The target was mouse Mediator of RNA polymerase II transcription subunit 31: AAAVAMETDDAGNRLRFQLELEFVQCLANPNYLNFLAQRGYFKDKAFVNYLKYLLYWKEPEYAKYLKYPQCLHMLELLQYEHFRKELVNAQCAKFIDEQQILHWQHYSRKRVRLQQALAEQQQQNNTAGK

The starting antibody Fv, numbered sequentially along its heavy (HC) and light (LC) chains, was: VH: QVQLQESGPGLVKPSETLSLTCTVSGFSDDFYKWHWVRQAPGKGLEWLGVIRYDGSATYNTPFTSRLTISVDTSKNQFSLKLSSVTAADTAVYYCARSYHSQITHWGQGTLVTVSS VL: EIVLTQSPDFQSVTPKEKVTITCRASQSDIAYFHWYQQKPDQSPKLLIKHTDQLASGIPSRFSGSGSGTDFTLTINSLEAEDAATYYCQQGKGSIFTFGQGTKLEIK

Computed backbone of the complex, before any changes:
């Protein structure tokens, strides 16, 4: 009996790890957040406490497993009651989705412009020194 | 289930280095963390530090200058070295495993006495 | 640094009575909080995890509660085998802190 309980403890920990890994990454999806809000999950004190508990995924030894690390930003925002209340509105989910797209486009353009500026500087150096 | 066993000298002279090894039944998952905790006779639990599977360690602030924790996954062991010991370091030393913040398993403990 | 202060340090209790042990944290953002039981000459064992969840095999007479800075361990009807020292623990940022302990004895 004790040996069986010990085996299920470790298997239970691995299962919990996998389930929480999948769940915490779902928080990156604004439509899923809207679904949770409309179902009343953010009004459940136990669920809100669970979101606070999940902040451990910010620690480097856990964050390394995240395929969608932007979920951590959403998890941080979910700690604020104001943000949770706004998620009931489906337009809030659309706004968040649009901001993530615009942020990515800006970042991508910024990296391309930086790469072009470095290439132009290298070309100028080659012409001047050569 | 994981099993942990402390080993090392039970007597250490002042100013020397206390060295302990914890032998574990296995490092099966790298999300577990591995701790040293001590308990002076008649006193409470004192957390010393933690090491992760990748060898990175975090130490309790008073011990940062004297404490080294290391792991050897090929030997199923992690170790403690505490330098410049005094009588205040006399304690039962436990190794332990945590799942994130909760200690899931403890070793049986080993008494280390610091005495001339 | 987070300090956990337990109250009382020691309590002598009659069997079947309700026992309450408190643990106060020096900071209010405690999200990782657990209780351990240590019987004489034994290693500690996990009693309550995540503030209010019983660890495997722990009798239902034990319960936990709290939030922010104030946490409570309750034994609803004390049994003789509950004579032990109880420790609270927090785990923010992979830095563990234990309370100083509360020793329970049976009258």
């Amino acid at each position: 009996a004790a040996a069986v309980a010990m085996e299920t403890d470790d298997a239970g920990n691995r299962l919990r790890f996998q389930l929480e890994l999948e769940f915490v990454q779902c928080l990156a999806n604004p439509n899923y957040l809207n679904f949770l809000a409309q179902r009343g999950y953010f009004k459940d004190k136990a669920f809100v406490n669970y979101l606070k508990y999940l902040l451990y995924w910010k620690e480097p030894e856990y964050a390394k497993y995240l395929k969608y690390p932007q979920c951590l930003h959403m998890l941080e925002l979910l700690q604020y009651e104001h943000f949770r209340k706004e998620l009931v509105n489906a337009q809030c989910a659309k706004f968040i989705d649009e901001q993530q797209i615009l942020h990515w486009q800006h970042y991508s353009r910024k990296r391309v412009r930086l790469q072009q500026a470095l290439a132009e500087q290298q070309q100028q150096n080659n012409t001047a020194g050569k | 289930q994981v099993q942990l066993q402390e080993s090392g000298p039970g007597l250490v002279k002042p100013s020397e280095t206390l060295s302990l090894t914890c032998t574990v039944s296995g490092f099966s998952d790298d999300f577990y963390k591995w701790h040293w905790v001590r308990q002076a006779p008649g006193k409470g639990l004192e957390w010393l530090g933690v090491i992760r599977y990748d060898g990175s360690a975090t130490y309790n602030t008073p011990f940062t200058s004297r404490l080294t924790i290391s792991v050897d996954t090929s030997k199923n062991q992690f170790s403690l070295k505490l330098s410049s010991v005094t009588a205040a370091d006399t304690a039962v030393y436990y190794c332990a495993r945590s799942y994130h913040s909760q200690i899931t398993h403890w070793g049986q403990g080993t008494l280390v006495t610091v005495s001339s | 640094e987070i300090v956990l202060t337990q109250s009382p340090d020691f309590q002598s209790v009659t069997p079947k009575e309700k026992v309450t042990i408190t643990c106060r944290a020096s900071q209010s953002d405690i999200a990782y909080f657990h209780w351990y039981q240590q019987k004489p000459d034994q290693s500690p064992k996990l009693l309550i995890k995540h503030t209010d969840q019983l660890a495997s095999g722990i009798p239902s007479r034990f319960s936990g509660s709290g939030s922010g800075t104030d946490f409570t361990l309750t034994i609803n009807s004390l049994e003789a085998e509950d004579a032990a020292t109880y420790y609270c623990q927090q785990g923010k940022g992979s830095i563990f802190t234990f309370g100083q302990g509360t020793k329970l004895e049976i009258k």

All structures and binding outcomes here came from prediction, not measurement.

The first step was HC Arg97Tyr + HC His100Phe + LC Tyr32Val + LC Gly93Tyr. On the target, the arginine had paired with Asp10, the histidine had engaged Tyr56, Glu59 and Tyr62, the tyrosine had held Tyr53 and Tyr56, and the glycine had grazed Glu59. The edits made for about the same predicted binding, so the starting design remained the parent. In a shifted pose, HC Phe100 lay against target Phe17, Glu61, Tyr62 and Tyr65, perhaps offsetting the lost salt bridges.

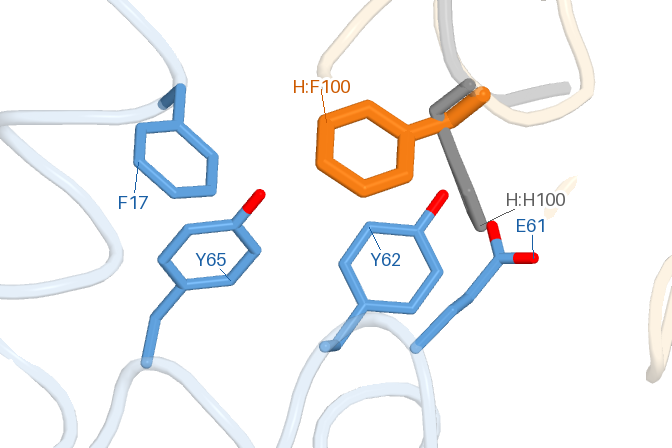
HC His100Phe (old side chain gray, new orange) with target Phe17, Glu61, Tyr62 and Tyr65 (blue), the parent overlaid on the new pose. Each close-up shows one of several predicted models, with close polar atoms joined by dashes; the text counts only contacts that most of the models share.

In HC Thr104Asp + LC Ala31Val, the threonine had scarcely reached target Asn13, and the alanine had rested on target Lys52. The variant was predicted to outperform the parent and replaced it. The aspartate hydrogen-bonded to target Asn13, while the larger valine also reached target Tyr53; either could explain the gain.

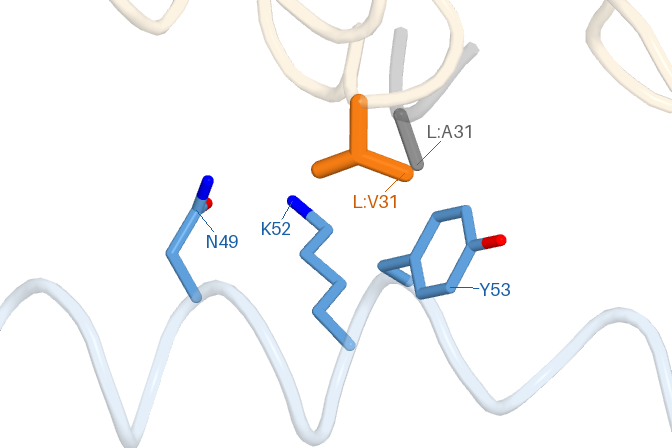
LC Ala31Val with target Asn49, Lys52 and Tyr53.

HC Lys33Trp + LC Val31Glu + LC Gly93Tyr + LC Ser94Lys altered a lysine paired with target Glu61, a valine against target Lys52 and Tyr53, and a glycine and serine at target Glu59. The modelled hold was far looser. The binder shifted and HC Arg52 lost target Glu61, although LC Lys94 paired with it. Lost salt bridges and repulsion between LC Glu31 and target Glu59 probably contributed.

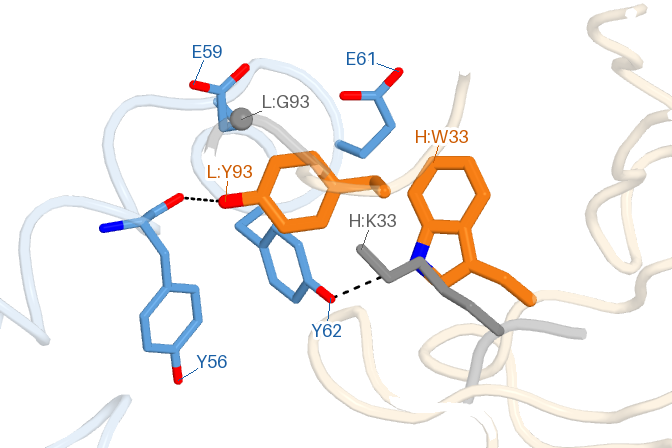
HC Lys33Trp + LC Gly93Tyr with target Tyr56, Glu59, Glu61 and Tyr62.

HC Lys33Phe + LC Tyr32Phe replaced the same lysine and a tyrosine hydrogen-bonded to the backbone of target Tyr53 and Tyr56. The pair greatly hindered predicted binding. Both rings found packing in a shifted pose, but phenylalanine has neither charge nor hydroxyl, and packing apparently could not substitute.

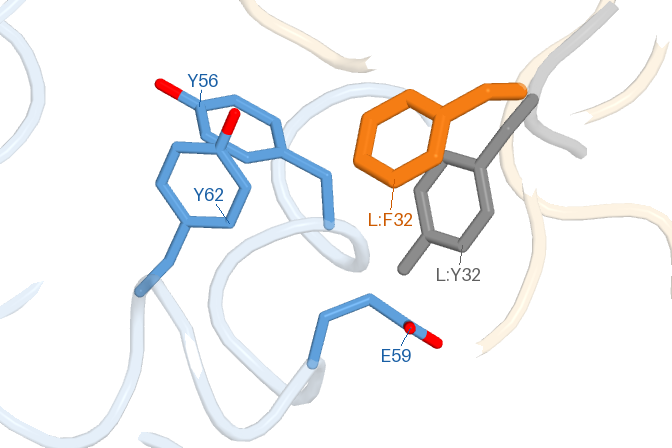
LC Tyr32Phe with target Tyr56, Glu59 and Tyr62, the parent overlaid.

Before HC Lys33Asn + HC Arg97His + LC His50Lys + LC Gly93Ile, the lysine and arginine had paired with target Glu61 and Asp10, the histidine had touched target Arg16 and Tyr53, and the glycine had brushed target Glu59. The computed consequence was a large loss. No reliable pose emerged, so contacts could not explain it.

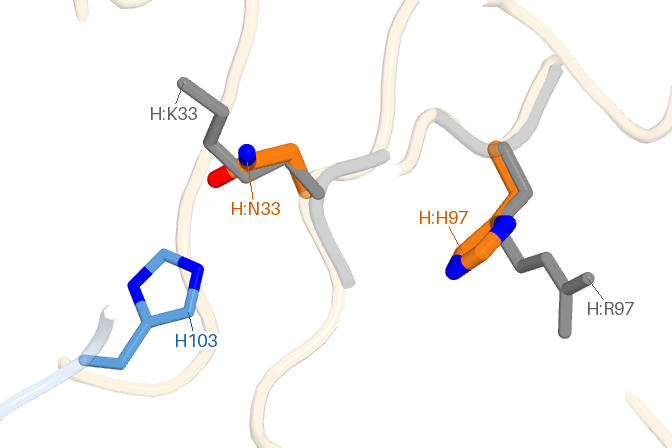
HC Lys33Asn + HC Arg97His with target His103, the parent overlaid.

HC Asp29Tyr + HC Tyr32Gln + HC Asp104Val + LC Gly93Leu changed that glycine again, along with residues salt-bridged to target Arg14 or hydrogen-bonded to target Asp10 and Asn13. This made for a worse predicted binder. HC Tyr29 merely leaned on target Arg14, HC Gln32 found no lasting partner, and the valine and leucine hardly touched, suggesting that the polar bonds were missed.

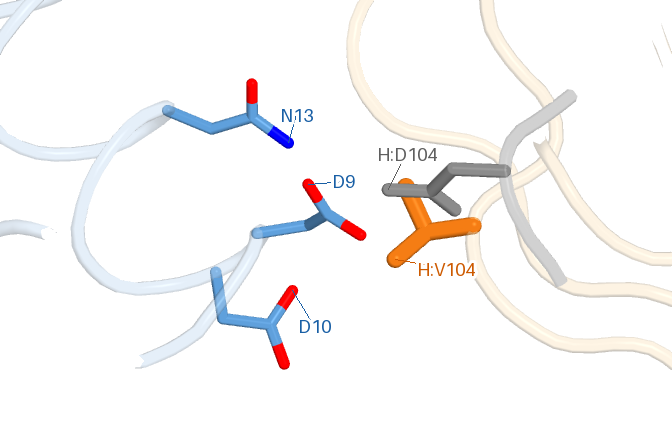
HC Asp104Val with target Asp9, Asp10 and Asn13.

HC Arg97Tyr + LC Tyr32Trp + LC His50Tyr replaced the salt-bridge partner of target Asp10 and rings contacting target Arg16, Tyr53 and Tyr56. The model fell far short of the parent. The pose moved, and the tryptophan met target Leu55 and Tyr56 without the tyrosine's backbone hydrogen bonds. Since the first step had tolerated losing those bonds and that bridge, added bulk may have mattered.

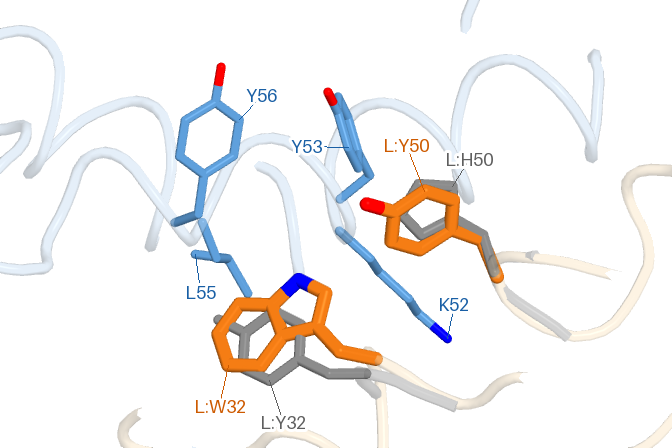
LC Tyr32Trp + LC His50Tyr with target Lys52, Tyr53, Leu55 and Tyr56, the parent overlaid.

In HC Phe31Asn + LC Asp29Arg + LC Gly93Arg, the phenylalanine had lain against target Phe17 and Tyr62, the aspartate against target Lys52, and the glycine near target Glu59. The predicted grip loosened greatly. As the binder shifted, the asparagine kept only target Tyr62. LC Arg93 paired with target Glu59, but both arginines approached target lysines, so repulsion probably compounded the lost aromatic packing.

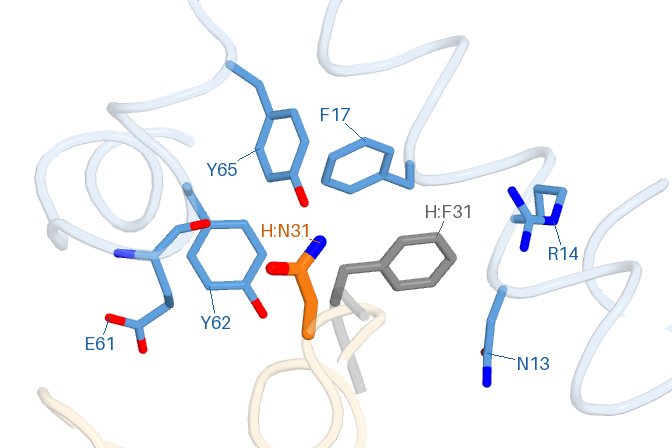
HC Phe31Asn with target Asn13, Arg14, Phe17 and Tyr62.

HC Tyr99Phe + HC His100Pro + LC Lys92Glu changed a tyrosine on target Asn13, Arg16 and Phe17, a histidine on target Tyr56 and Tyr62, and a lysine without steady contact. The edits slightly helped predicted binding and were kept. The phenylalanine reached target Tyr62 and the proline met target Tyr53 and Tyr56; less polar rings may suit this aromatic patch.

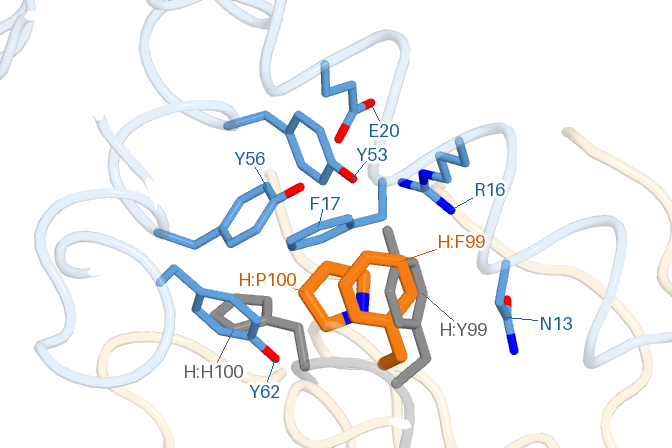
HC Tyr99Phe + HC His100Pro with target Phe17, Tyr53, Tyr56 and Tyr62.

HC Gln102Gly + LC Val31Ala + LC Phe96Trp involved a glutamine skimming target Arg16, the valine on target Lys52 and Tyr53, and a phenylalanine with no regular partner. The result was a loss in computed binding. Both LC Ala31 and LC Tyr32 lacked the parent's packing against target Tyr53, a possible cause, while the glycine and tryptophan made no lasting contact.

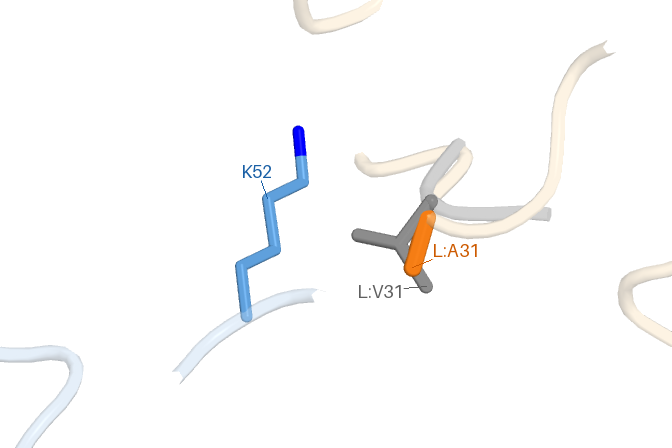
LC Val31Ala with target Lys52, the parent overlaid.

HC Ala57Thr + HC Phe99Tyr + HC Pro100His + LC Val31Ala changed a noncontacting alanine and reverted residues touching the target's aromatic patch and Lys52. Predicted binding was essentially unchanged. The restored tyrosine and histidine hydrogen-bonded to target Tyr56, Glu59 and Tyr62, perhaps balancing reduced packing against target Tyr53.

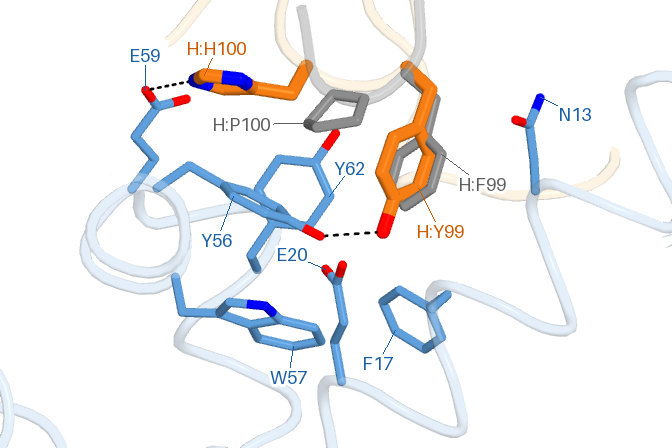
HC Phe99Tyr + HC Pro100His with target Phe17, Tyr56, Glu59 and Tyr62.

In HC Phe99Thr + LC Ser94Asn, the ring had touched target Asn13, Phe17 and Tyr62, and the serine had hydrogen-bonded to target Glu59. The model performed like the parent, which was retained. The threonine kept only target Asn13, and the asparagine bonded to target Glu61. The contacts did not explain why the ring was dispensable here.

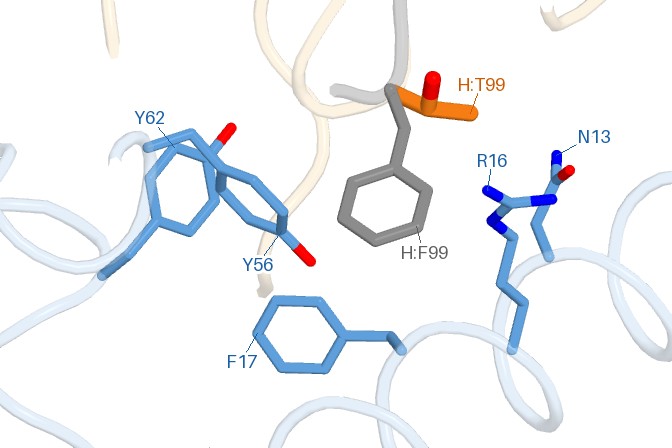
HC Phe99Thr with target Asn13, Phe17 and Tyr62.

HC Asp30Gly + HC Gln102Glu + LC Phe96Trp replaced an aspartate bonded to target Lys64 and Tyr65, the glutamine near target Arg16, and the noncontacting phenylalanine. The expected hold was neither tighter nor looser, and the parent stayed. New salt bridges, from HC Glu102 to target Arg16 and HC Asp54 to target Lys64, plausibly compensated for the aspartate.

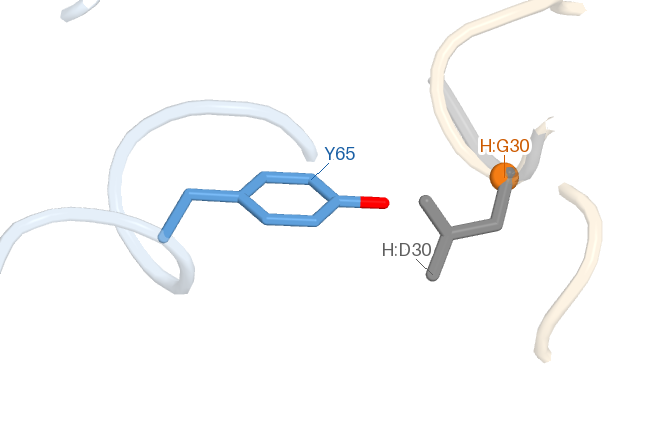
HC Asp30Gly with target Tyr65, the parent overlaid.

HC Asp54Ser + HC Ser101Arg + LC Thr51Val + LC Asp52Asn changed only residues lacking steady target contact. The set helped predicted binding and was carried forward. Of the new residues, only the arginine engaged the target, lying along Tyr56 and pairing with Glu59. Its reach and charge made it the likeliest contributor, though it was never tested alone.

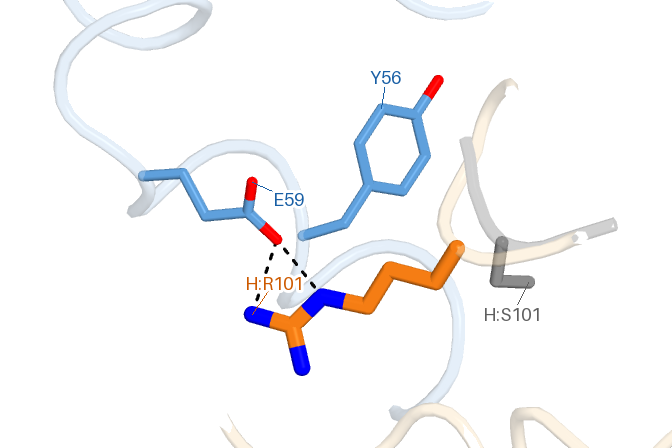
HC Ser101Arg with target Tyr56 and Glu59.

HC Asp29Trp + HC Phe99Thr + HC Pro100Trp + HC Arg101Glu replaced the salt-bridge partners of target Arg14 and Glu59 and the rings on the aromatic patch. A large predicted loss followed. Both tryptophans found packing around target Asn13 and Phe17, but the threonine hardly touched, and the glutamate faced target Glu59, probably turning attraction into repulsion.

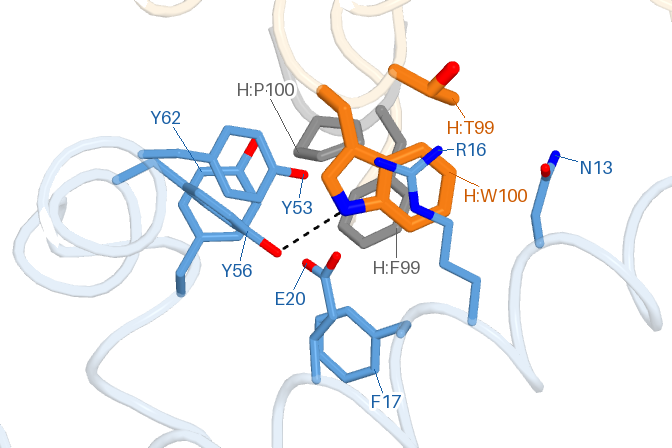
HC Phe99Thr + HC Pro100Trp with target Asn13, Arg16, Phe17 and Tyr56.

In HC Lys33Tyr + HC Pro100Trp + LC Lys49Val, the HC lysine had bridged target Glu59 and Glu61, the proline had touched target Arg16, Tyr53 and Tyr56, and the LC lysine had sat near the like-charged target Arg16. The edits made for a far worse predicted binder. Its pose was too uncertain to interpret, though the outcome echoed earlier replacements of HC Lys33.

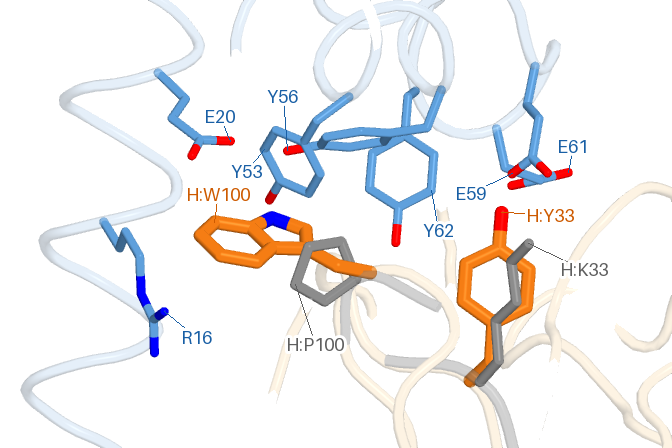
HC Lys33Tyr + HC Pro100Trp with target Tyr53, Tyr56, Glu59 and Glu61.

HC Asp30Ile + HC Pro100Met changed that proline and the aspartate bonded to target Lys64 and Tyr65. The variant was predicted to underperform the parent. The isoleucine offered only packing against target Tyr65, and the methionine traded target Tyr53 for Phe17. Either the missing charge or a more flexible loop could have been responsible.

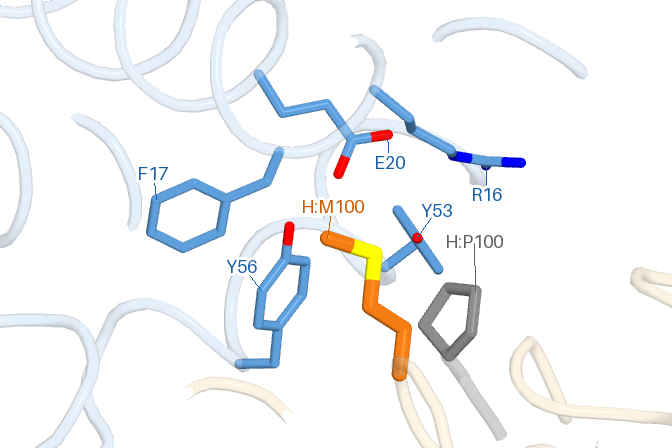
HC Pro100Met with target Arg16, Phe17, Tyr53 and Tyr56.

HC Pro100Met + LC Val31Gln replaced the same proline and the valine on target Lys52. The modelled hold was looser. The methionine gained target Phe17 and Tyr62 and the glutamine reached target Tyr53, but HC Asp29 lost target Arg14, and HC Asp30 lost target Lys64 and Tyr65. Methionine, common to both steps, was a plausible but unproven cause.

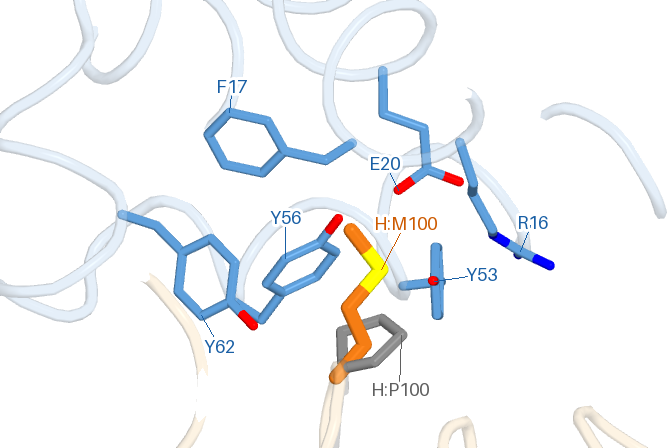
HC Pro100Met with target Arg16, Phe17, Tyr56 and Tyr62.

The best design carried HC Asp54Ser + HC Tyr99Phe + HC His100Pro + HC Ser101Arg + HC Thr104Asp + LC Ala31Val + LC Thr51Val + LC Asp52Asn + LC Lys92Glu. It had a confidently modelled interface and was predicted to bind far better than the start: VH: QVQLQESGPGLVKPSETLSLTCTVSGFSDDFYKWHWVRQAPGKGLEWLGVIRYSGSATYNTPFTSRLTISVDTSKNQFSLKLSSVTAADTAVYYCARSFPRQIDHWGQGTLVTVSS VL: EIVLTQSPDFQSVTPKEKVTITCRASQSDIVYFHWYQQKPDQSPKLLIKHVNQLASGIPSRFSGSGSGTDFTLTINSLEAEDAATYYCQQGEGSIFTFGQGTKLEIK

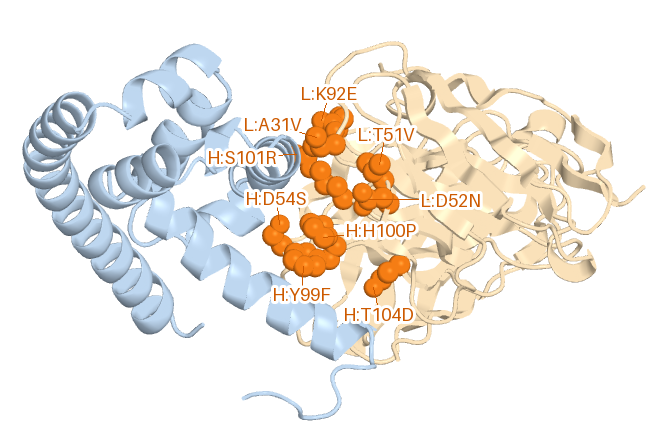
The final complex, target pale blue and binder pale orange, with side chains changed from the start as orange spheres.

Against this target, the predictions favored matched charges around an aromatic patch. Target Glu59 and Glu61 were met by positive side chains at HC Lys33, HC Arg52 and HC Arg101, and every step replacing HC Lys33 fared far worse, though always with other edits. Aspartates at HC 29, HC 30 and LC 29 answered target Arg14, Lys64 and Lys52, HC Arg97 paired with target Asp10, and HC Tyr32 and HC Asp104 hydrogen-bonded to target Asn13.

Over target Phe17, Tyr53, Tyr56 and Tyr62, the models favored rings at HC Phe31, HC Pro100, LC Tyr32 and, less strictly, HC Phe99, with a compact hydrophobic LC Val31 alongside. They disfavored combinations that put methionine or tryptophan at HC 100, stripped the polar partners from target Asn13, or brought acids toward target Glu59 or arginines toward the target's lysines.